# Variants of a minibinder against a bacterial PemK/MazF family toxin

The target is a bacterial type II toxin-antitoxin system PemK/MazF family toxin.

Target sequence: MGVRPAFPATAGKKEMKRGNVVWVNLTDTFPPEMGKMRPGIIISNTDHNGILETVVIIPLSSRAPEIWPLRVRIAVGTKKPSFAIIPGLRQVSKARLHEVIGIASEETTESLFAAATAYLSD

Starting binder sequence: SERLRRAVADMHRELLAGYGPEDGQEIFDRLMRLVAAAGITTVSRFLAAADAAINRFIDENYPPDQ

Predicted starting complex, target first:
Amino acid sequence: MGVRPAFPATAGKKEMKRGNVVWVNLTDTFPPEMGKMRPGIIISNTDHNGILETVVIIPLSSRAPEIWPLRVRIAVGTKKPSFAIIPGLRQVSKARLHEVIGIASEETTESLFAAATAYLSD
Amino acid sequence: SERLRRAVADMHRELLAGYGPEDGQEIFDRLMRLVAAAGITTVSRFLAAADAAINRFIDENYPPDQ
Repeated sequence: MGVRPAFPATAGKKEMKRGNVVWVNLTDTFPPEMGKMRPGIIISNTDHNGILETVVIIPLSSRAPEIWPLRVRIAVGTKKPSFAIIPGLRQVSKARLHEVIGIASEETTESLFAAATAYLSD
Repeated sequence: SERLRRAVADMHRELLAGYGPEDGQEIFDRLMRLVAAAGITTVSRFLAAADAAINRFIDENYPPDQ
């Protein structure tokens, strides 16, 4: 008798992993929120992503240089240099996610956590 | 405070490196005027002010993303 998983046997339709750089549909946002279809990097826990209908992303922009801890360079999945905009960190529905275009290294994701912590902490 | 002084020095260096001596210094000067006017004494408020100063500079000097 096998051990049942803690959650239903059916996995989510998309397996979204921490470090995936994906196209994210933000076209229905309100200014000054970051909008339009743009890359975002998934920073939420991979196990959580497999269970929940949402992920946490940091949207990317090709504008503005790296400014620690507000803008962190991401050199993956894009033609132009891209920067994770730390203040733009947000939850999004998996329905907003499209093609995976790259996978960031563990070093990059750890740098993003450090920047997010520095920005969000007192 | 010591933490704030370090954050200010680090941001100044980052802005000069990222935007160059003219634009980086302009952003930093605007930031420091906001810090003085708002009585900012914590790193968290300083970083929020820095984000606002940078975004304003971008809006003034670059085409919109959208």

All structures and outcomes here are computed predictions, untested by experiment.

## A50V and Q66G

The first variant combines A50V and Q66G, and predicted binding drops. In the parent, A50 on helix 3 grazes target L70, while the terminal Q66 rests against target K36. The variant cannot be placed reliably on the target, and neither the added bulk nor the lost side chain can be singled out.

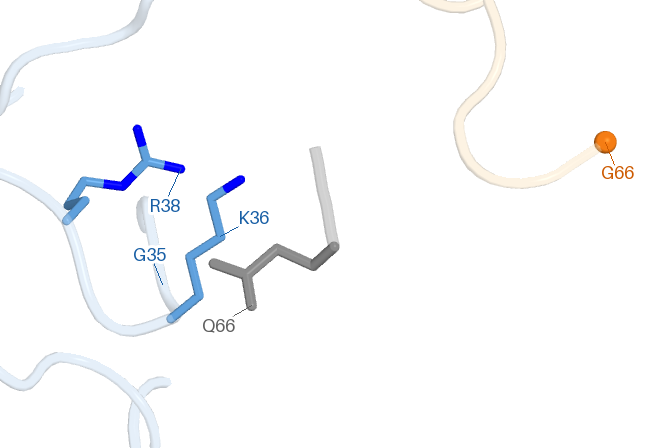
Q66G overlaid on the parent's pose near target G35, K36 and R38, with the old side chain gray, the new one orange and target residues blue. Dashes in these pictures mark polar contacts in a single prediction; only those that persist from model to model count as bonds in the text.

## D65E

D65E is about neutral for modelled binding and is not kept. In the binder's tail, D65 forms a salt bridge with target R38 and a backbone hydrogen bond to target K36. The longer glutamate still touches target R63 but hydrogen-bonds to target S62 instead, suggesting an even trade of polar contacts.

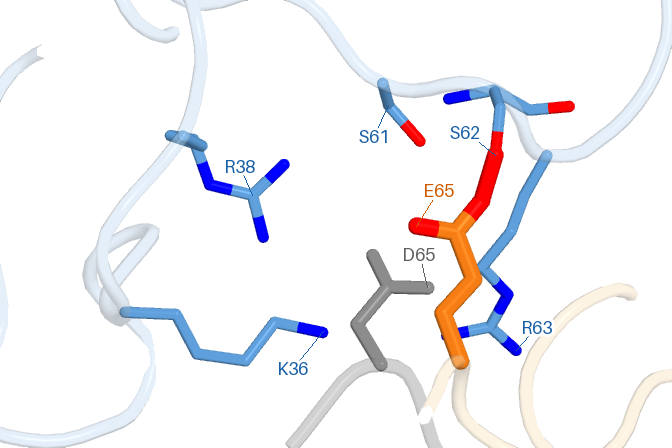
D65E beside target K36, R38, S62 and R63.

## S44H

With S44H, predicted affinity is down. Binder S44, on helix 3, only brushes target S121 and D122. A histidine ring may fit this edge poorly, though the variant yields no dependable structure to confirm it.

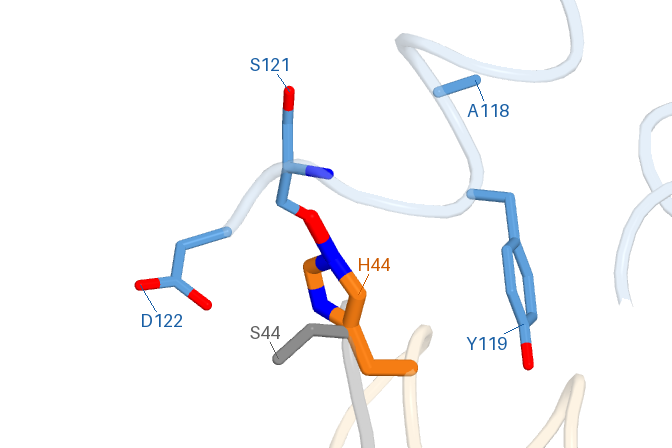
S44H beside target A118, Y119, S121 and D122.

## E14W and D65N

When E14W is paired with D65N, computed binding falls sharply. Binder E14, on helix 1, lies against target I67 and hydrogen-bonds to the backbone of target W68. Both changes remove a carboxylate from a residue making polar contacts, so either could be responsible, and the variant's position is uncertain.

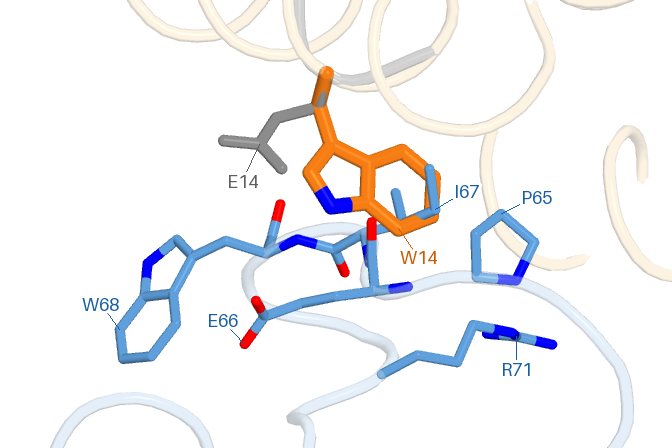
E14W overlaid on the parent's pose near target E66, I67 and W68.

## M11F and P63W

Together, M11F and P63W are strongly unfavorable for predicted binding. In the parent, M11 on helix 1 contacts target I67, and the backbone of P63 in the tail hydrogen-bonds to target R63. Either aromatic replacement may be too bulky, but there is no reliable complex to inspect.

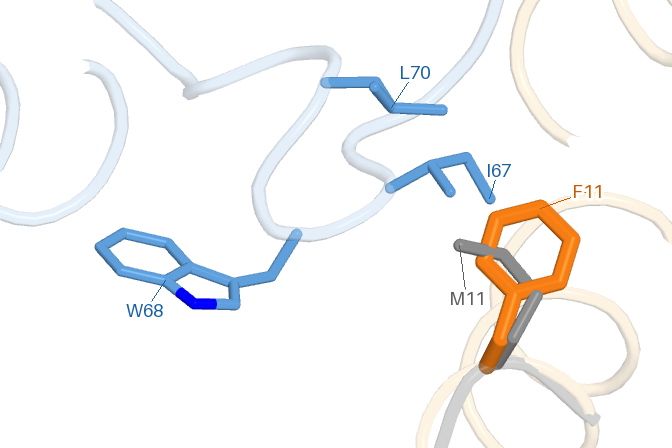
M11F overlaid on the parent's pose near target I67, W68 and L70.

## E14F and Q66F

For E14F with Q66F, expected affinity is lower. A phenylalanine side chain cannot reproduce the hydrogen bond from binder E14 to target W68, which is one plausible cause. The second ring, replacing the glutamine beside target K36, may also matter, and the new contacts are unresolved.

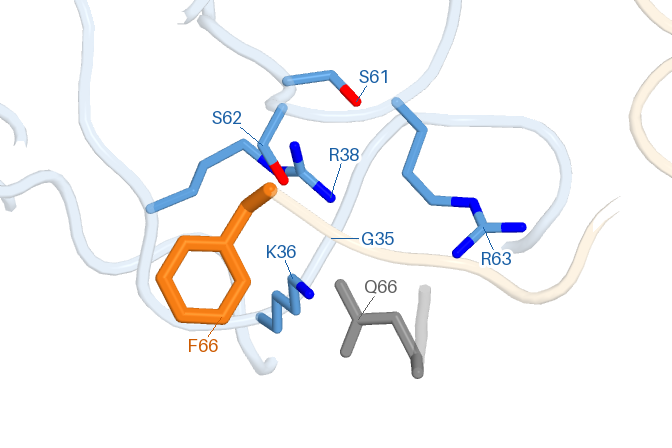
Q66F overlaid on the parent's pose near target G35, K36, R38 and R63.

## Y19L

On changing to Y19L, modelled binding weakens. Binder Y19, on helix 1, sits against target P65 and I67, whereas the leucine variant finds no well-defined placement. Leucine is hydrophobic but lacks a broad, flat ring, a shape that often suits proline.

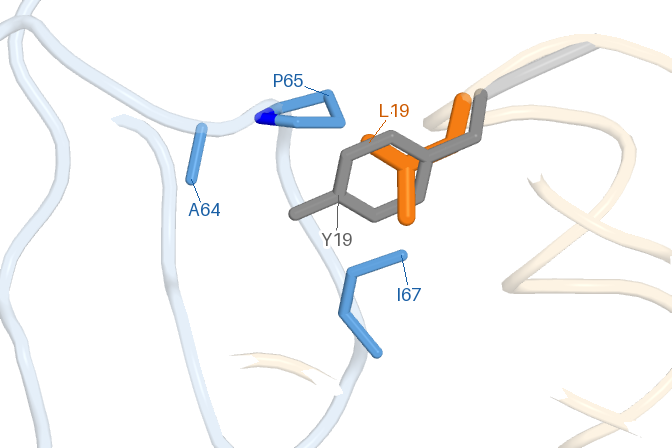
Y19L overlaid on the parent's pose near target A64, P65 and I67.

## P63G

P63G is favorable for predicted binding, and this variant becomes the parent. Glycine keeps the backbone hydrogen bond to target R63, and new backbone bonds run from binder P64 to target R63 and from binder D65 to target R38. Replacing the rigid proline probably frees the tail to settle along these arginines.

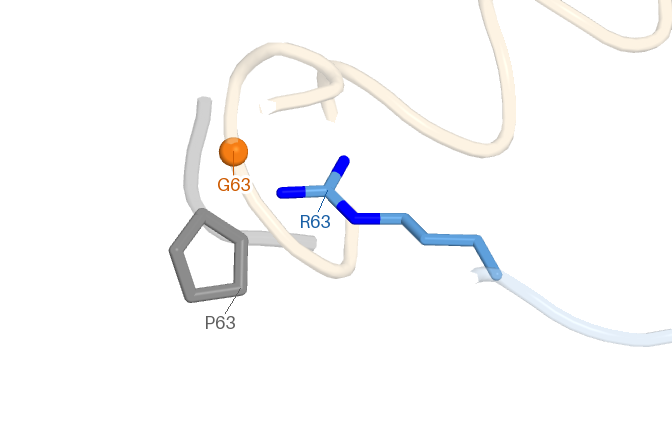
Binder P63G beside target R63.

## Y19R

With Y19R, computed affinity is far below that of the new parent, and no trustworthy pose emerges. A flexible, charged side chain is probably a poor substitute for the ring that covers nonpolar target P65 and I67.

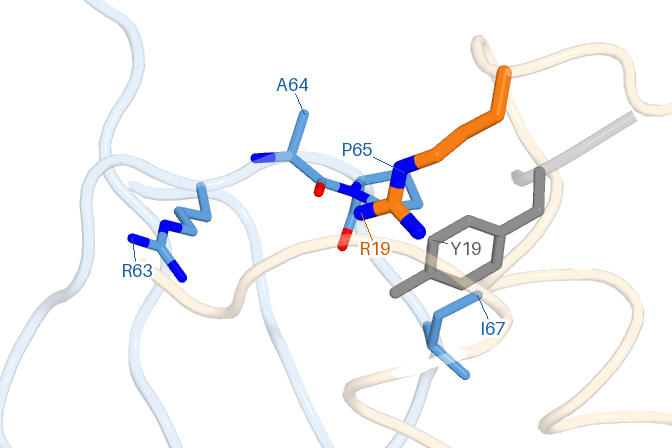
Y19R overlaid on the parent's pose near target R63, P65 and I67.

## S44N and A50E

Combining S44N and A50E makes predicted binding drop steeply. Both binder positions make only glancing contact in the parent, and the variant's contacts cannot be assigned. Placing a charge near target L70 could be costly. Every variant that enlarges either residue fares worse, hinting at limited room, although position 50 is never changed alone.

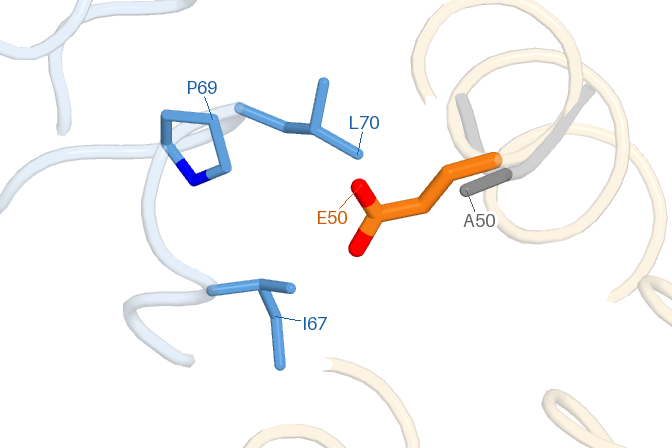
A50E overlaid on the parent's pose near target I67, P69 and L70.

## E14W

E14W alone is strongly unfavorable for modelled binding. The complex is again poorly defined, this time with binder D65 intact. All the aromatic replacements at position 14 fit the inference that the backbone of target W68 needs a hydrogen-bond acceptor, though excess bulk could also explain them.

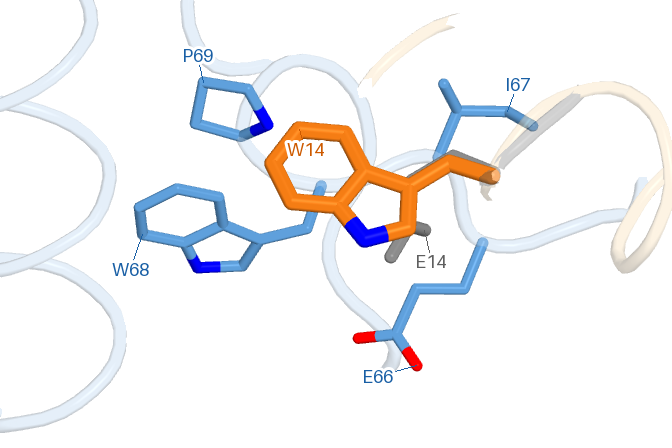
E14W overlaid on the parent's pose near target I67, W68 and P69.

## I54F

For I54F, expected affinity is much lower. Binder I54 reaches from helix 3 to target I67, which helix 1 also contacts. A phenyl ring may overfill this shared space, but the variant is too uncertainly placed to show a clash.

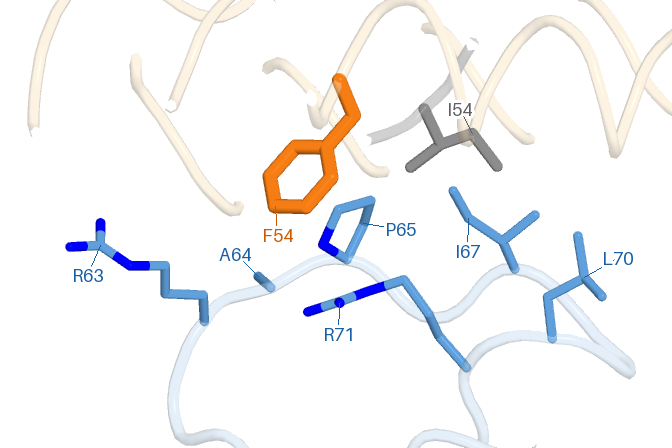
I54F beside target P65, I67, L70 and R71.

## I27V and R45A

With I27V and R45A together, predicted binding rises sharply, and both changes are carried forward. Neither position 27 on helix 2 nor position 45 on helix 3 touches the target consistently, before or after. Binder E14 gains packing against target W68, but the contacts do not explain so large an effect. A shift in the helical bundle is possible, and neither change can be credited alone.

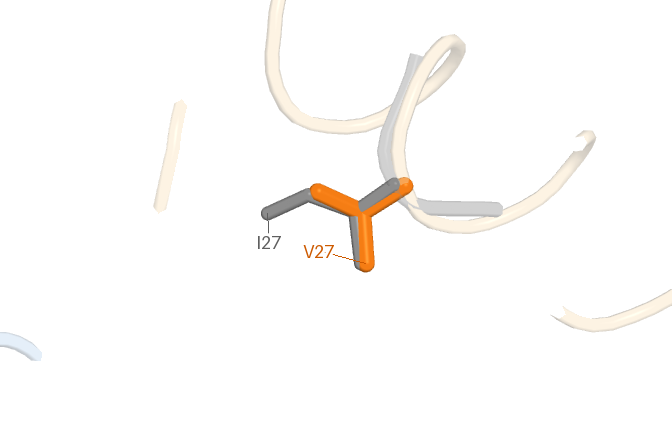
I27V, with no target residue close enough to be drawn.

## Y19F

Y19F is favorable for computed binding and joins the parent. Phenylalanine preserves the contacts with target P65 and I67, while binder I58 now meets target R71. Taken with the leucine and arginine variants, this suggests that the site prefers an aromatic ring and has no need of the hydroxyl.

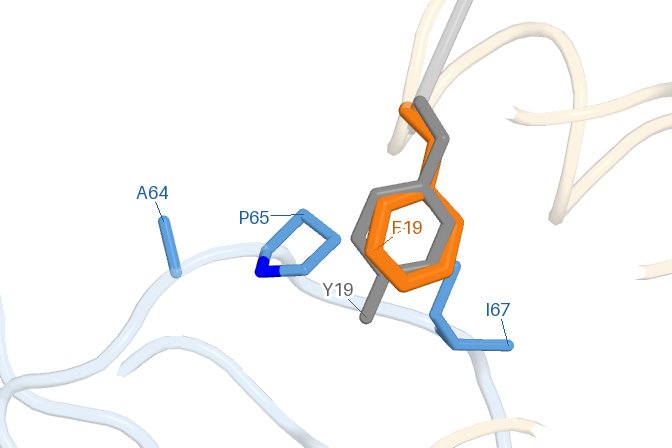
Y19F beside target A64, P65 and I67.

## G18N and D51Q

For G18N with D51Q, predicted affinity is sharply down. On helix 1, N18 turns glycine's marginal contact into packing against target P65 and E66, with a hydrogen bond to the latter's backbone. On helix 3, Q51 keeps aspartate's contacts with target L70 and P87 and adds a hydrogen bond to target Y119.

Elsewhere, binder D65 gains a backbone bond to target K36, but binder E14 loses its packing against target W68, and binder Y62 and G63 lose their backbone bonds to target R63. These losses may outweigh the gains, though the responsible change is not isolated.

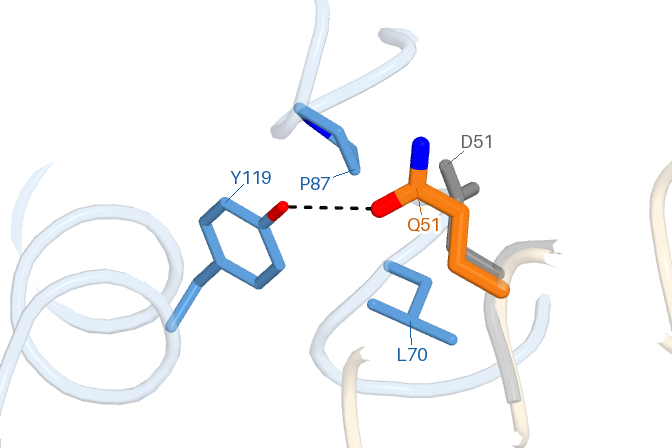
D51Q beside target L70, P87 and Y119.

## Q66I

With Q66I, modelled binding holds roughly steady, and the parent is retained. Binder Q66 now lies against target P31 and shares a backbone hydrogen bond with target G35. Isoleucine instead contacts target K36 and bonds to it through the binder backbone, so the terminus appears to have comparable alternative resting places.

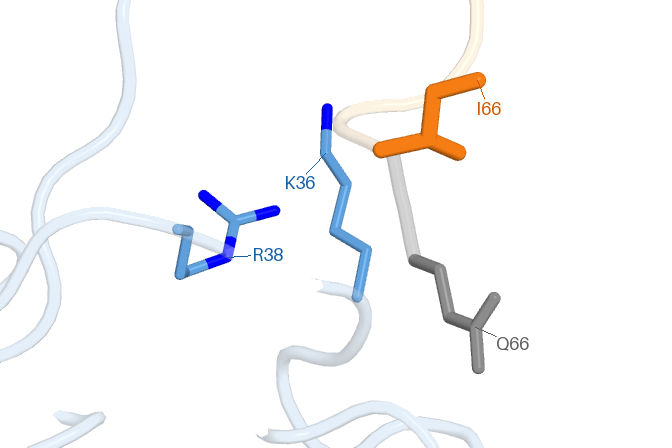
Q66I near target K36 and R38, with the parent overlaid on the variant's pose.

## R5L and V27L

R5L with V27L is strongly unfavorable for predicted binding. Neither R5 on helix 1 nor V27 makes a lasting target contact in the parent, and the variant has no reliable placement. Contacts offer no explanation, though the binder's own packing may be disturbed.

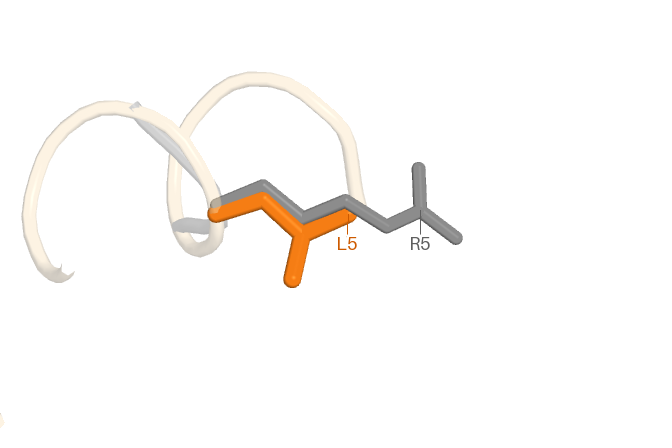
R5L overlaid on the parent's pose, with no target residue close enough to be drawn.

## The design carrying Y19F, I27V, R45A and P63G

The best design carries these four changes. Its predicted binding is far better than that of the starting binder, and its interface is modelled with confidence.

Final binder sequence: SERLRRAVADMHRELLAGFGPEDGQEVFDRLMRLVAAAGITTVSAFLAAADAAINRFIDENYGPDQ

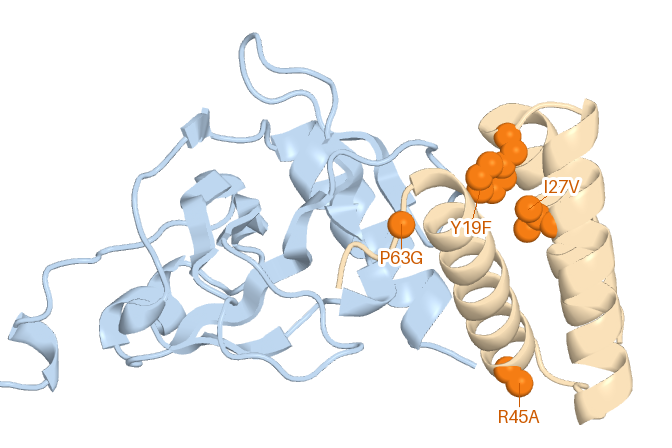
The whole final complex, with the target pale blue, the binder pale orange and side chains that differ from the start as orange spheres.

The predictions favor a close-fitting hydrophobic cluster around target I67, built from binder M11, L15, F19 and I54. Position 19 does best with an aromatic ring that also covers target P65, while position 54 prefers isoleucine to phenylalanine. Beside this cluster, glutamate at binder position 14 supplies a hydrogen bond to the backbone of target W68. Along helix 3, L47 meets target P69 and Y119, D51 meets target L70 and P87, and I58 meets target R63 and R71.

The target's basic patch is matched by acidic side chains and an adaptable backbone. Binder D59 pairs with target R63, binder D65 pairs with target K36 and R38, and glycine at binder position 63 appears to help the tail form backbone hydrogen bonds. Glutamate at 65 and isoleucine at 66 are tolerated. Away from the interface, binder V27 and A45 are favored as a pair.

In the binder, the predictions argue against aromatic residues at 14, phenylalanine at 54, leucine or arginine at 19, and histidine at 44. More tentatively, they disfavor larger residues at 50 and new contacts that come at the expense of those with target W68 and R63.